The surface covered by this nanobody was made of two helical stretches and their neighbouring loops, where charged side chains lay among small hydrophobic patches and exposed backbone. It belonged to the 50S ribosomal protein L7ae-like protein from Clostridia.

Target sequence: MLFYNSLQRRVLMKLEELAKVQITVGTKSLMRRLNADEVQEVFLADDADLYLKQKVTTLCDERNVPVNKVRSMQELGQACGVKVDTAAVGVLK

Starting nanobody: EVQLLESGGGLVQPGGSLRLSCAASGRTSNLALMAWFRQAPGKERELVSEIFAVGTIRYADSVKGRFTISRDNSKNTLYLQMNSLKPEDTAVYYCNAERRAGGYLRDYWGQGTLVTVSS

Predicted starting complex, target first:
């Protein structure tokens, strides 16, 4: 039994590190900046609207941007230091 | 705008304890991170401990097991309990907060409180 996958795994940001970086605000900004190649990583809440998750995931796959899944919109909002439920956040280059 | 005010510094013997406080006022609703830094004479400012909005806590290796960071959200106050103090802990201790405004972060700093550990 090998940990081969852990050695080849891309390094994703930890959730708490969102407190130290510039991020997108809102879904429109996220989609626009993904299309402009300005996003290095996306955090996506598992309990967000299905249509939104599909749109974000599809665009990230097209742009080779890693997606980091977060359990809930409440947790993602808290990590960013905002008081609202947050469905998706892009970390800006 | 966030204003940070430290207190609790002073002169203490090696092996002693001090508890620092940092009262935050102003627009404190979007604090993503709070932290303690220190600066000894002739040295660069260094991170001592930080607490993230999600509750994650980190310590510099030099203070692990001796210092404890905590936050009281009802009072908007950050604490640093410093035990087993050593002369090398002598420094001005600064409170730091990072507030999220839109997609960007702003740093806020207190004026510092002096801790002197001397026999």
């Amino acid at each position: 039994m090998l940990f081969y996958n852990s050695l080849q795994r891309r390094v994703l940001m930890k959730l708490e590190e969102l407190a130290k970086v510039q991020i997108t605000v809102g879904t429109k900004s996220l989609m626009r900046r993904l299309n402009a190649d300005e996003v290095q990583e996306v955090f996506l809440a598992d309990d967000a609207d299905l249509y939104l998750k599909q749109k974000v995931t599809t665009l990230c796959d097209e742009r080779n941007v890693p997606v980091n899944k977060v359990r809930s919109m409440q947790e993602l909002g808290q990590a960013c230091g905002v008081k609202v439920d947050t469905a998706a956040v892009g970390v800006l280059k | 705008e966030v204003q940070l005010l430290e207190s609790g510094g002073g002169l203490v013997q090696p092996g002693g304890s001090l508890r620092l406080s940092c009262a935050a006022s102003g627009r404190t609703s979007n604090l993503a991170l709070m932290a303690w830094f220190r600066q000894a004479p002739g040295k660069e400012r260094e991170l001592v401990s930080e607490i993230f909005a999600v509750g994650t806590i980190r310590y510099a290796d030099s203070v692990k097991g001796r210092f404890t960071i905590s936050r009281d959200n009802s009072k908007n106050t950050l604490y640093l309990q410093m035990n087993s103090l050593k002369p090398e802990d002598t420094a001005v201790y600064y409170c730091n907060a990072e507030r999220r405004a839109g997609g960007y972060l702003r740093d806020y700093w207190g004026q510092g409180t002096l801790v002197t550990v001397s026999s």

Every structure and binding outcome here was computed, not measured. Numbering runs sequentially along each chain rather than following an antibody scheme. Each round edited the current lead, initially the starting nanobody, in its binding loops (CDR1 to CDR3).

Round 1 put threonine in place of Gly103, a CDR3 residue whose backbone hydrogen-bonded to that of target Ile23. For binding, the edit was predicted to be detrimental. No reliable bound arrangement emerged, but a branched side chain may have strained the backbone pairing.

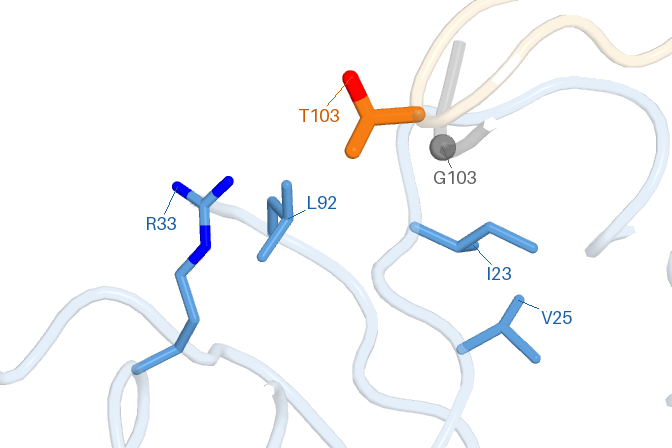
Threonine (orange) in place of Gly103 (gray), with target Ile23, Val25, Arg33 and Leu92 (blue). Throughout, dashed lines are the polar contacts of just the one model drawn; the text counts only contacts that most of the models share.

Round 2 tried leucine in place of Phe52, which lay in CDR2 against target Glu16, Ala19 and Lys20. Following this edit, the binder was expected to bind far more weakly. Its placement became uncertain; leucine probably could not cover the surface beneath the flat ring.

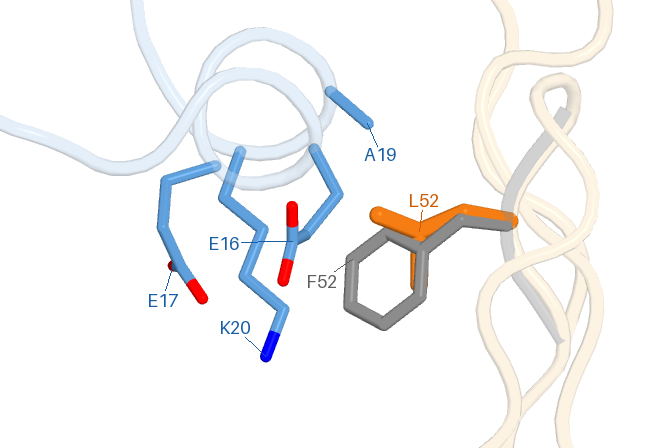
Leucine in place of Phe52, overlaid on the earlier pose beside target Glu16, Ala19 and Lys20.

Round 3 combined aspartate in place of Ser29 (CDR1) with valine in place of Thr56 (CDR2). The old residues touched target Lys83 and Glu16, respectively. Modelled engagement of the target intensified, and this variant became the current lead. Both contacts persisted, and binder Arg58 now also rested against Glu16. Negative charge near the lysine or better nonpolar packing could have helped, but neither edit was tested alone.

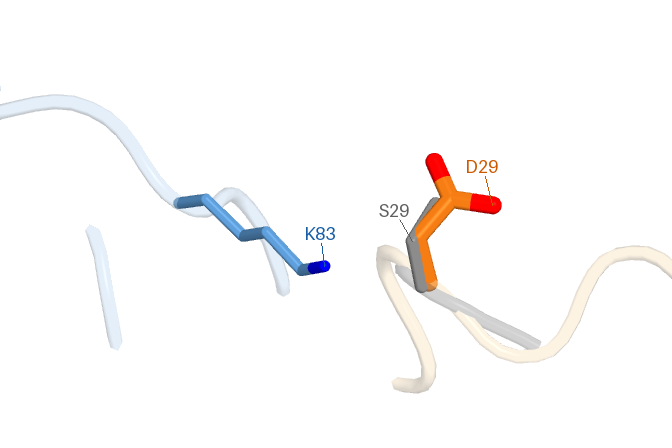
Aspartate in place of Ser29, with target Lys83.

Round 4 introduced isoleucine in place of Val54, a CDR2 residue touching target Glu16, Gln78 and Ala79, and valine in place of Ala101, a CDR3 residue without a lasting contact. Together they were a large improvement for predicted binding, and both were kept. Ile54 additionally reached target Leu15, while Val101 still had no steady partner. Fuller hydrophobic packing between the helices was a plausible cause, although the edits' contributions could not be separated.

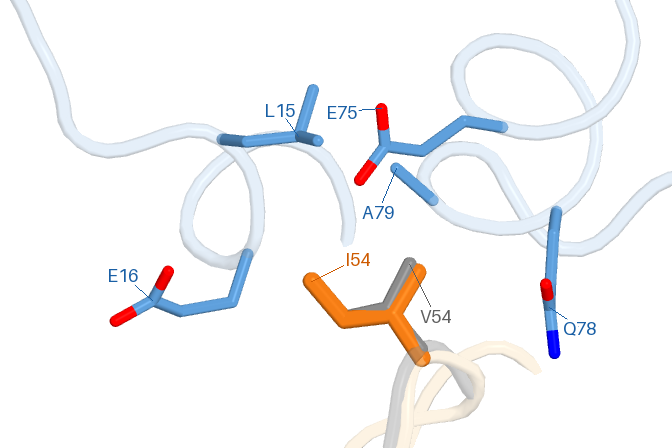
Isoleucine in place of Val54, with target Leu15, Glu16, Gln78 and Ala79.

Round 5 put valine in place of Ala32, which sat in CDR1 against target Ala19. Computed association was disfavored relative to the current lead. Val32 added a contact with target Cys80, while binder Arg100 shifted its packing from target Val82 to Cys80. The extra bulk may have nudged a well-seated arginine.

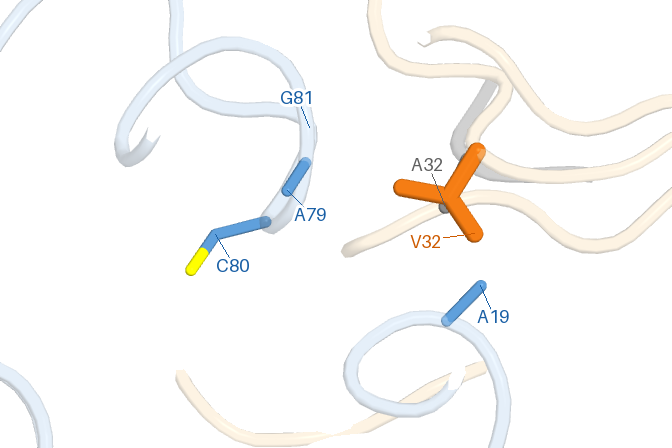
Valine in place of Ala32, with target Ala19 and Cys80.

Round 6 paired proline in place of Phe52 with methionine in place of Leu105 (CDR3). Both old residues touched target Ala19 and Lys20, with the ring also meeting Glu16 and the leucine Val21. For predicted binding, the pair was highly detrimental. The complex could not be modelled reliably. Losing the ring was a likely cause, given round 2, though methionine may have contributed.

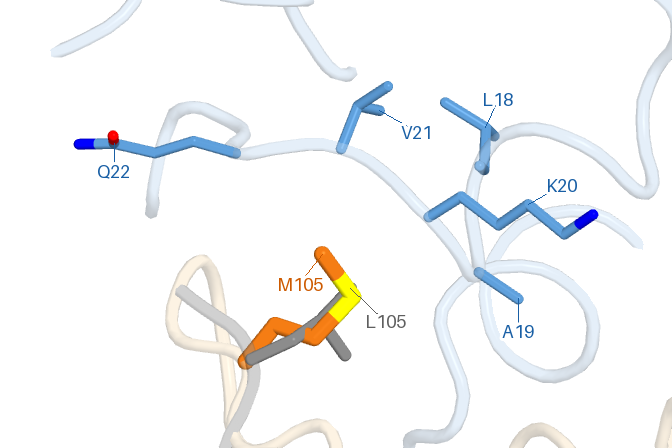
Methionine in place of Leu105, overlaid on the earlier pose beside target Ala19, Lys20 and Val21.

Round 7 tested methionine in place of Glu50, the CDR2 salt-bridge partner of target Lys20, and alanine in place of Gly102, which grazed target Val25 from CDR3. Afterwards, the binder was predicted to bind much more weakly. It found no convincing position, perhaps because the lysine lost its countercharge, although alanine might also have distorted the loop.

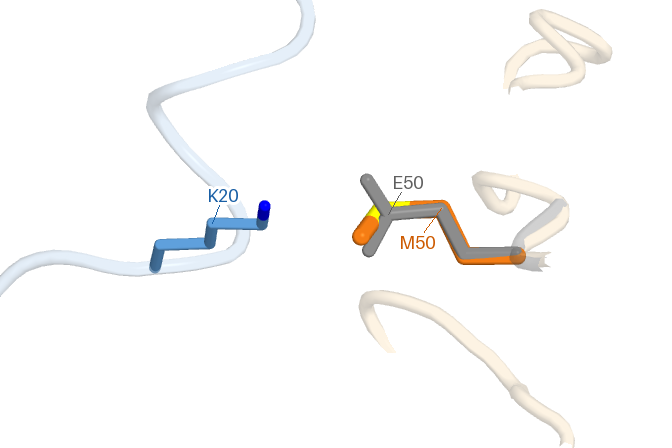
Methionine in place of Glu50, overlaid on the earlier pose beside target Lys20.

Round 8 put threonine in place of Gly103, the backbone partner of target Ile23, this time in the updated lead. Predicted engagement waned. The hydrogen bond survived, and threonine added packing against target Ile23 and Leu92. Those contacts did not explain the loss; the loop may have preferred a shape that glycine adopts more easily.

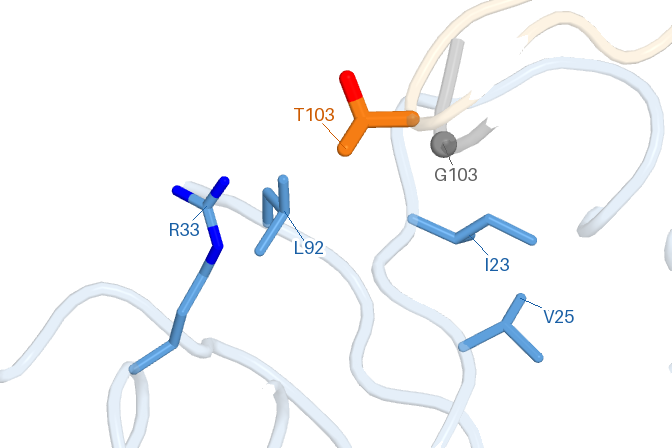
Threonine in place of Gly103, with target Ile23 and Leu92.

Round 9 brought glutamate in place of Ile54, which touched target Leu15, Glu16, Gln78 and Ala79, and phenylalanine in place of Leu105, which covered target Ala19 through Val21. The pair was a major setback for modelled binding. No dependable structure resulted. Glutamate would plausibly suit neither the nonpolar patch nor the acidic Glu16, and phenylalanine may have been too bulky.

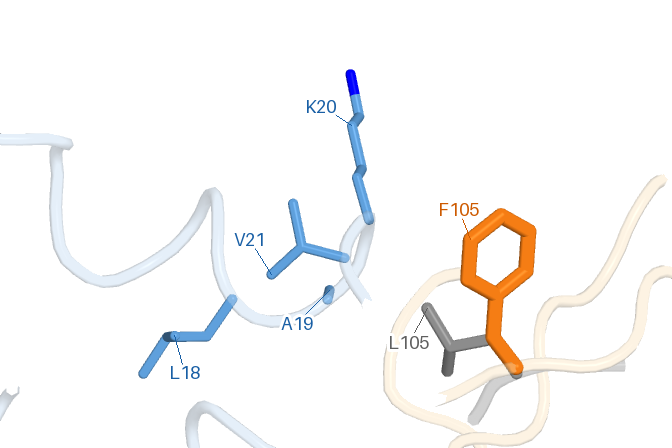
Phenylalanine in place of Leu105, overlaid on the earlier pose beside target Leu18 through Val21.

Round 10 used histidine in place of Ala53, which brushed target Gln78 from CDR2, and methionine in place of Ile54, which spanned the two target helices. Predicted association was strongly disfavored relative to the current lead. His53 met target Gln78 and Gly81, and Met54 kept isoleucine's partners, but binder Arg58 lost its packing against target Glu16. Crowding by histidine or methionine's greater flexibility could have been responsible.

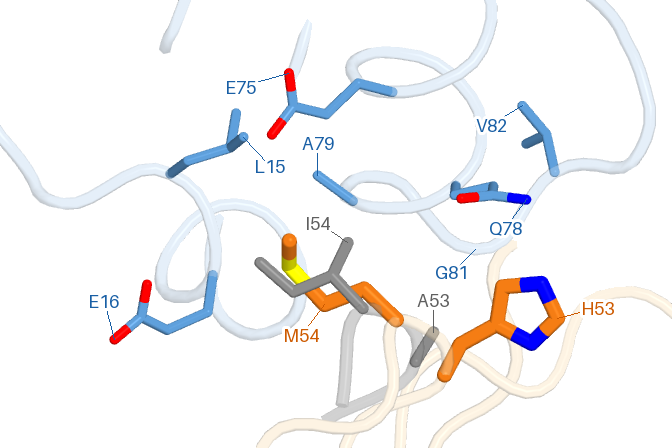
Histidine in place of Ala53 and methionine in place of Ile54, with target Leu15, Glu16, Gln78 and Gly81.

Round 11 tried alanine in place of Gly103, at the backbone pairing with target Ile23. The edit was computed to be detrimental to binding. The hydrogen bond again remained. That even a methyl group carried a cost suggested a need for glycine's backbone freedom.

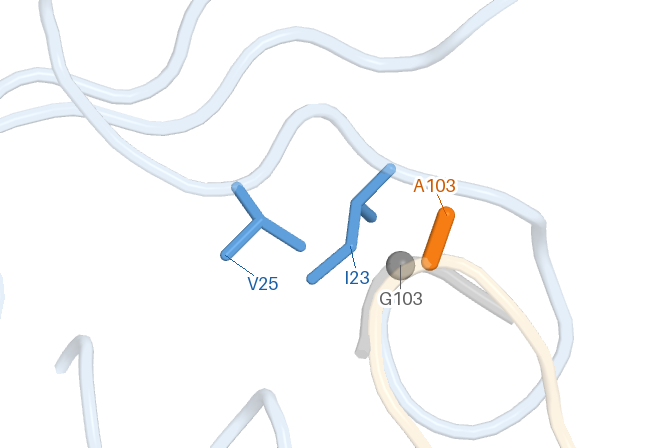
Alanine in place of Gly103, with target Ile23 and Val25.

Round 12 put glycine in place of Ala53, which only skimmed target Gln78. With this edit, the binder was expected to bind far more weakly. Its position was left unresolved. So faint a contact hardly accounted for the loss; glycine may instead have loosened the loop between binder Phe52 and Ile54.

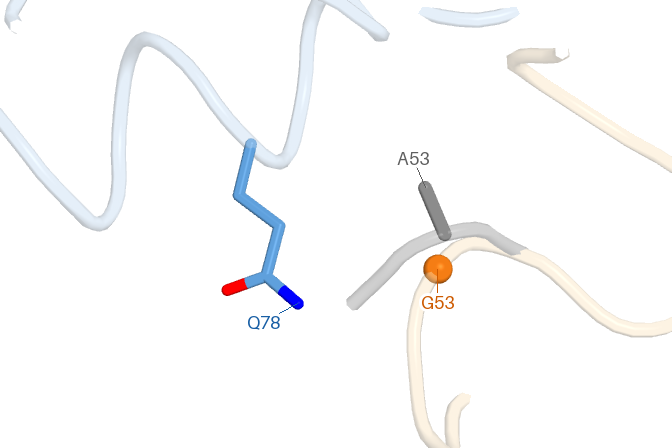
Glycine in place of Ala53, overlaid on the earlier pose beside target Gln78.

Round 13 combined serine in place of Ala32 with glutamine in place of Leu105. Both old residues touched target Ala19, and the leucine also met Lys20 and Val21. Modelled engagement waned sharply. No trustworthy complex emerged, possibly because polar groups now faced a nonpolar patch, though neither edit could be singled out.

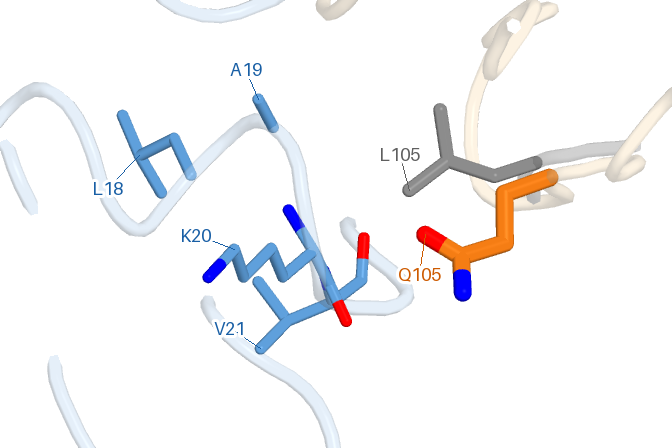
Glutamine in place of Leu105, overlaid on the earlier pose beside target Ala19, Lys20 and Val21.

Round 14 introduced tyrosine in place of both Asp29 and Ala53, which lightly touched target Lys83 and Gln78, respectively. The pair was a setback for predicted binding. Each ring made fuller contact with its partner, but binder Arg100 lost its packing against target Val82. As in round 5, added bulk may have disturbed an existing fit.

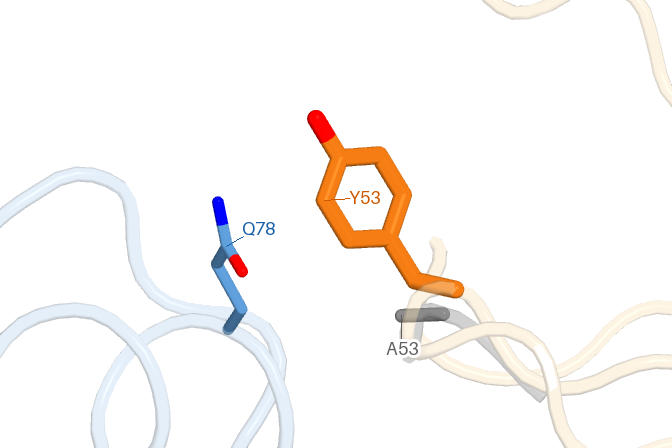
Tyrosine in place of Ala53, with target Gln78.

Round 15 tested arginine in place of Glu98, a CDR3 residue grazing target Ala19. Computed association was favored over that of the current lead, and the edit was kept. Arg98 made only glancing contact with target Ala19 and Lys20, which left the gain unexplained. An indirect effect on loop shape was possible.

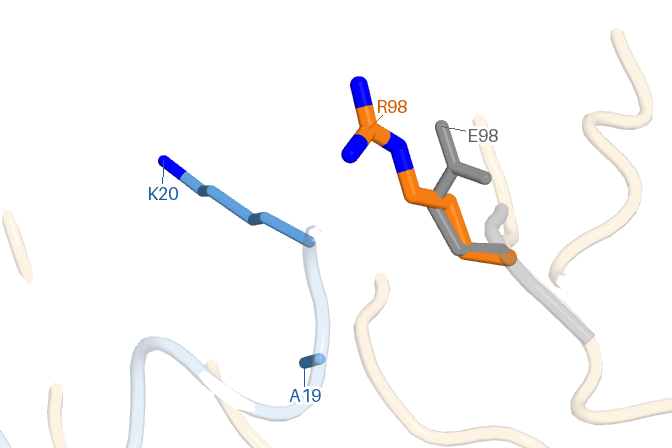
Arginine in place of Glu98, with target Ala19 and Lys20.

Round 16 put asparagine in place of Phe52, the ring over target Glu16, Ala19 and Lys20. For binding, the edit was predicted to be severely detrimental. Asn52 merely brushed the first two. Binder Arg58 lost its salt bridge to target Glu16 and its proximity to target Lys14, and binder Leu105 came away from target Ala19. The ring therefore seemed to support its neighbours' contacts as well as its own.

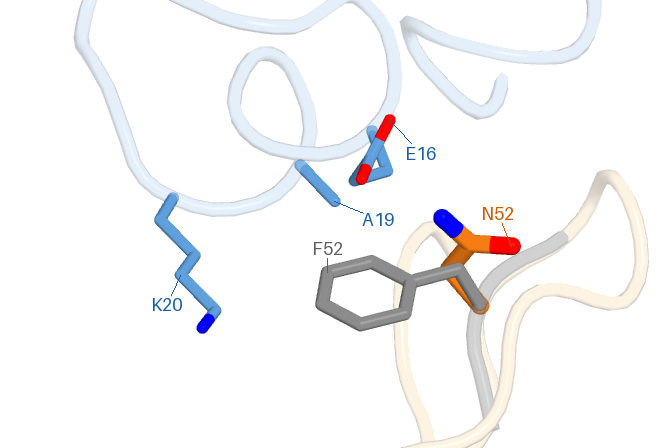
Asparagine in place of Phe52, with target Glu16, Ala19 and Lys20.

The best design came from round 15. It carried aspartate in place of Ser29, isoleucine in place of Val54, valine in place of Thr56, arginine in place of Glu98 and valine in place of Ala101. Its interface was confidently modelled, and its predicted binding was far better than at the start.

Final sequence: EVQLLESGGGLVQPGGSLRLSCAASGRTDNLALMAWFRQAPGKERELVSEIFAIGVIRYADSVKGRFTISRDNSKNTLYLQMNSLKPEDTAVYYCNARRRVGGYLRDYWGQGTLVTVSS

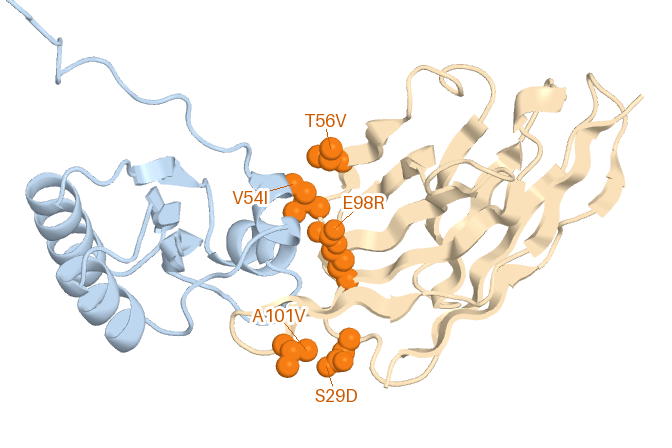
The final complex, with the target pale blue, the binder pale orange and the changed side chains as orange spheres.

Overall, the predictions favored a binder with a hydrophobic centre: aromatic Phe52 and aliphatic Leu105 over target Ala19 and Lys20, and branched Ile54 reaching target Leu15. Around it, binder Glu50 paired with target Lys20, and binder Arg58 with target Glu16 and Glu17. Binder Arg100, never edited, hydrogen-bonded to the backbone of target Leu18, Val21 and Cys80. Small binder residues were preferred elsewhere, with glycine at 103 and alanine at 32 and 53, while arginine was favored over glutamate at 98.

The predictions argued against replacing Phe52, giving position 103 a side chain, enlarging Ala32 or trimming Ala53 to glycine. Paired edits suggested, less firmly, avoiding bulk at 53, charge at 54 and the loss of Glu50 or Leu105. Extra contacts alone did not reliably improve predicted binding.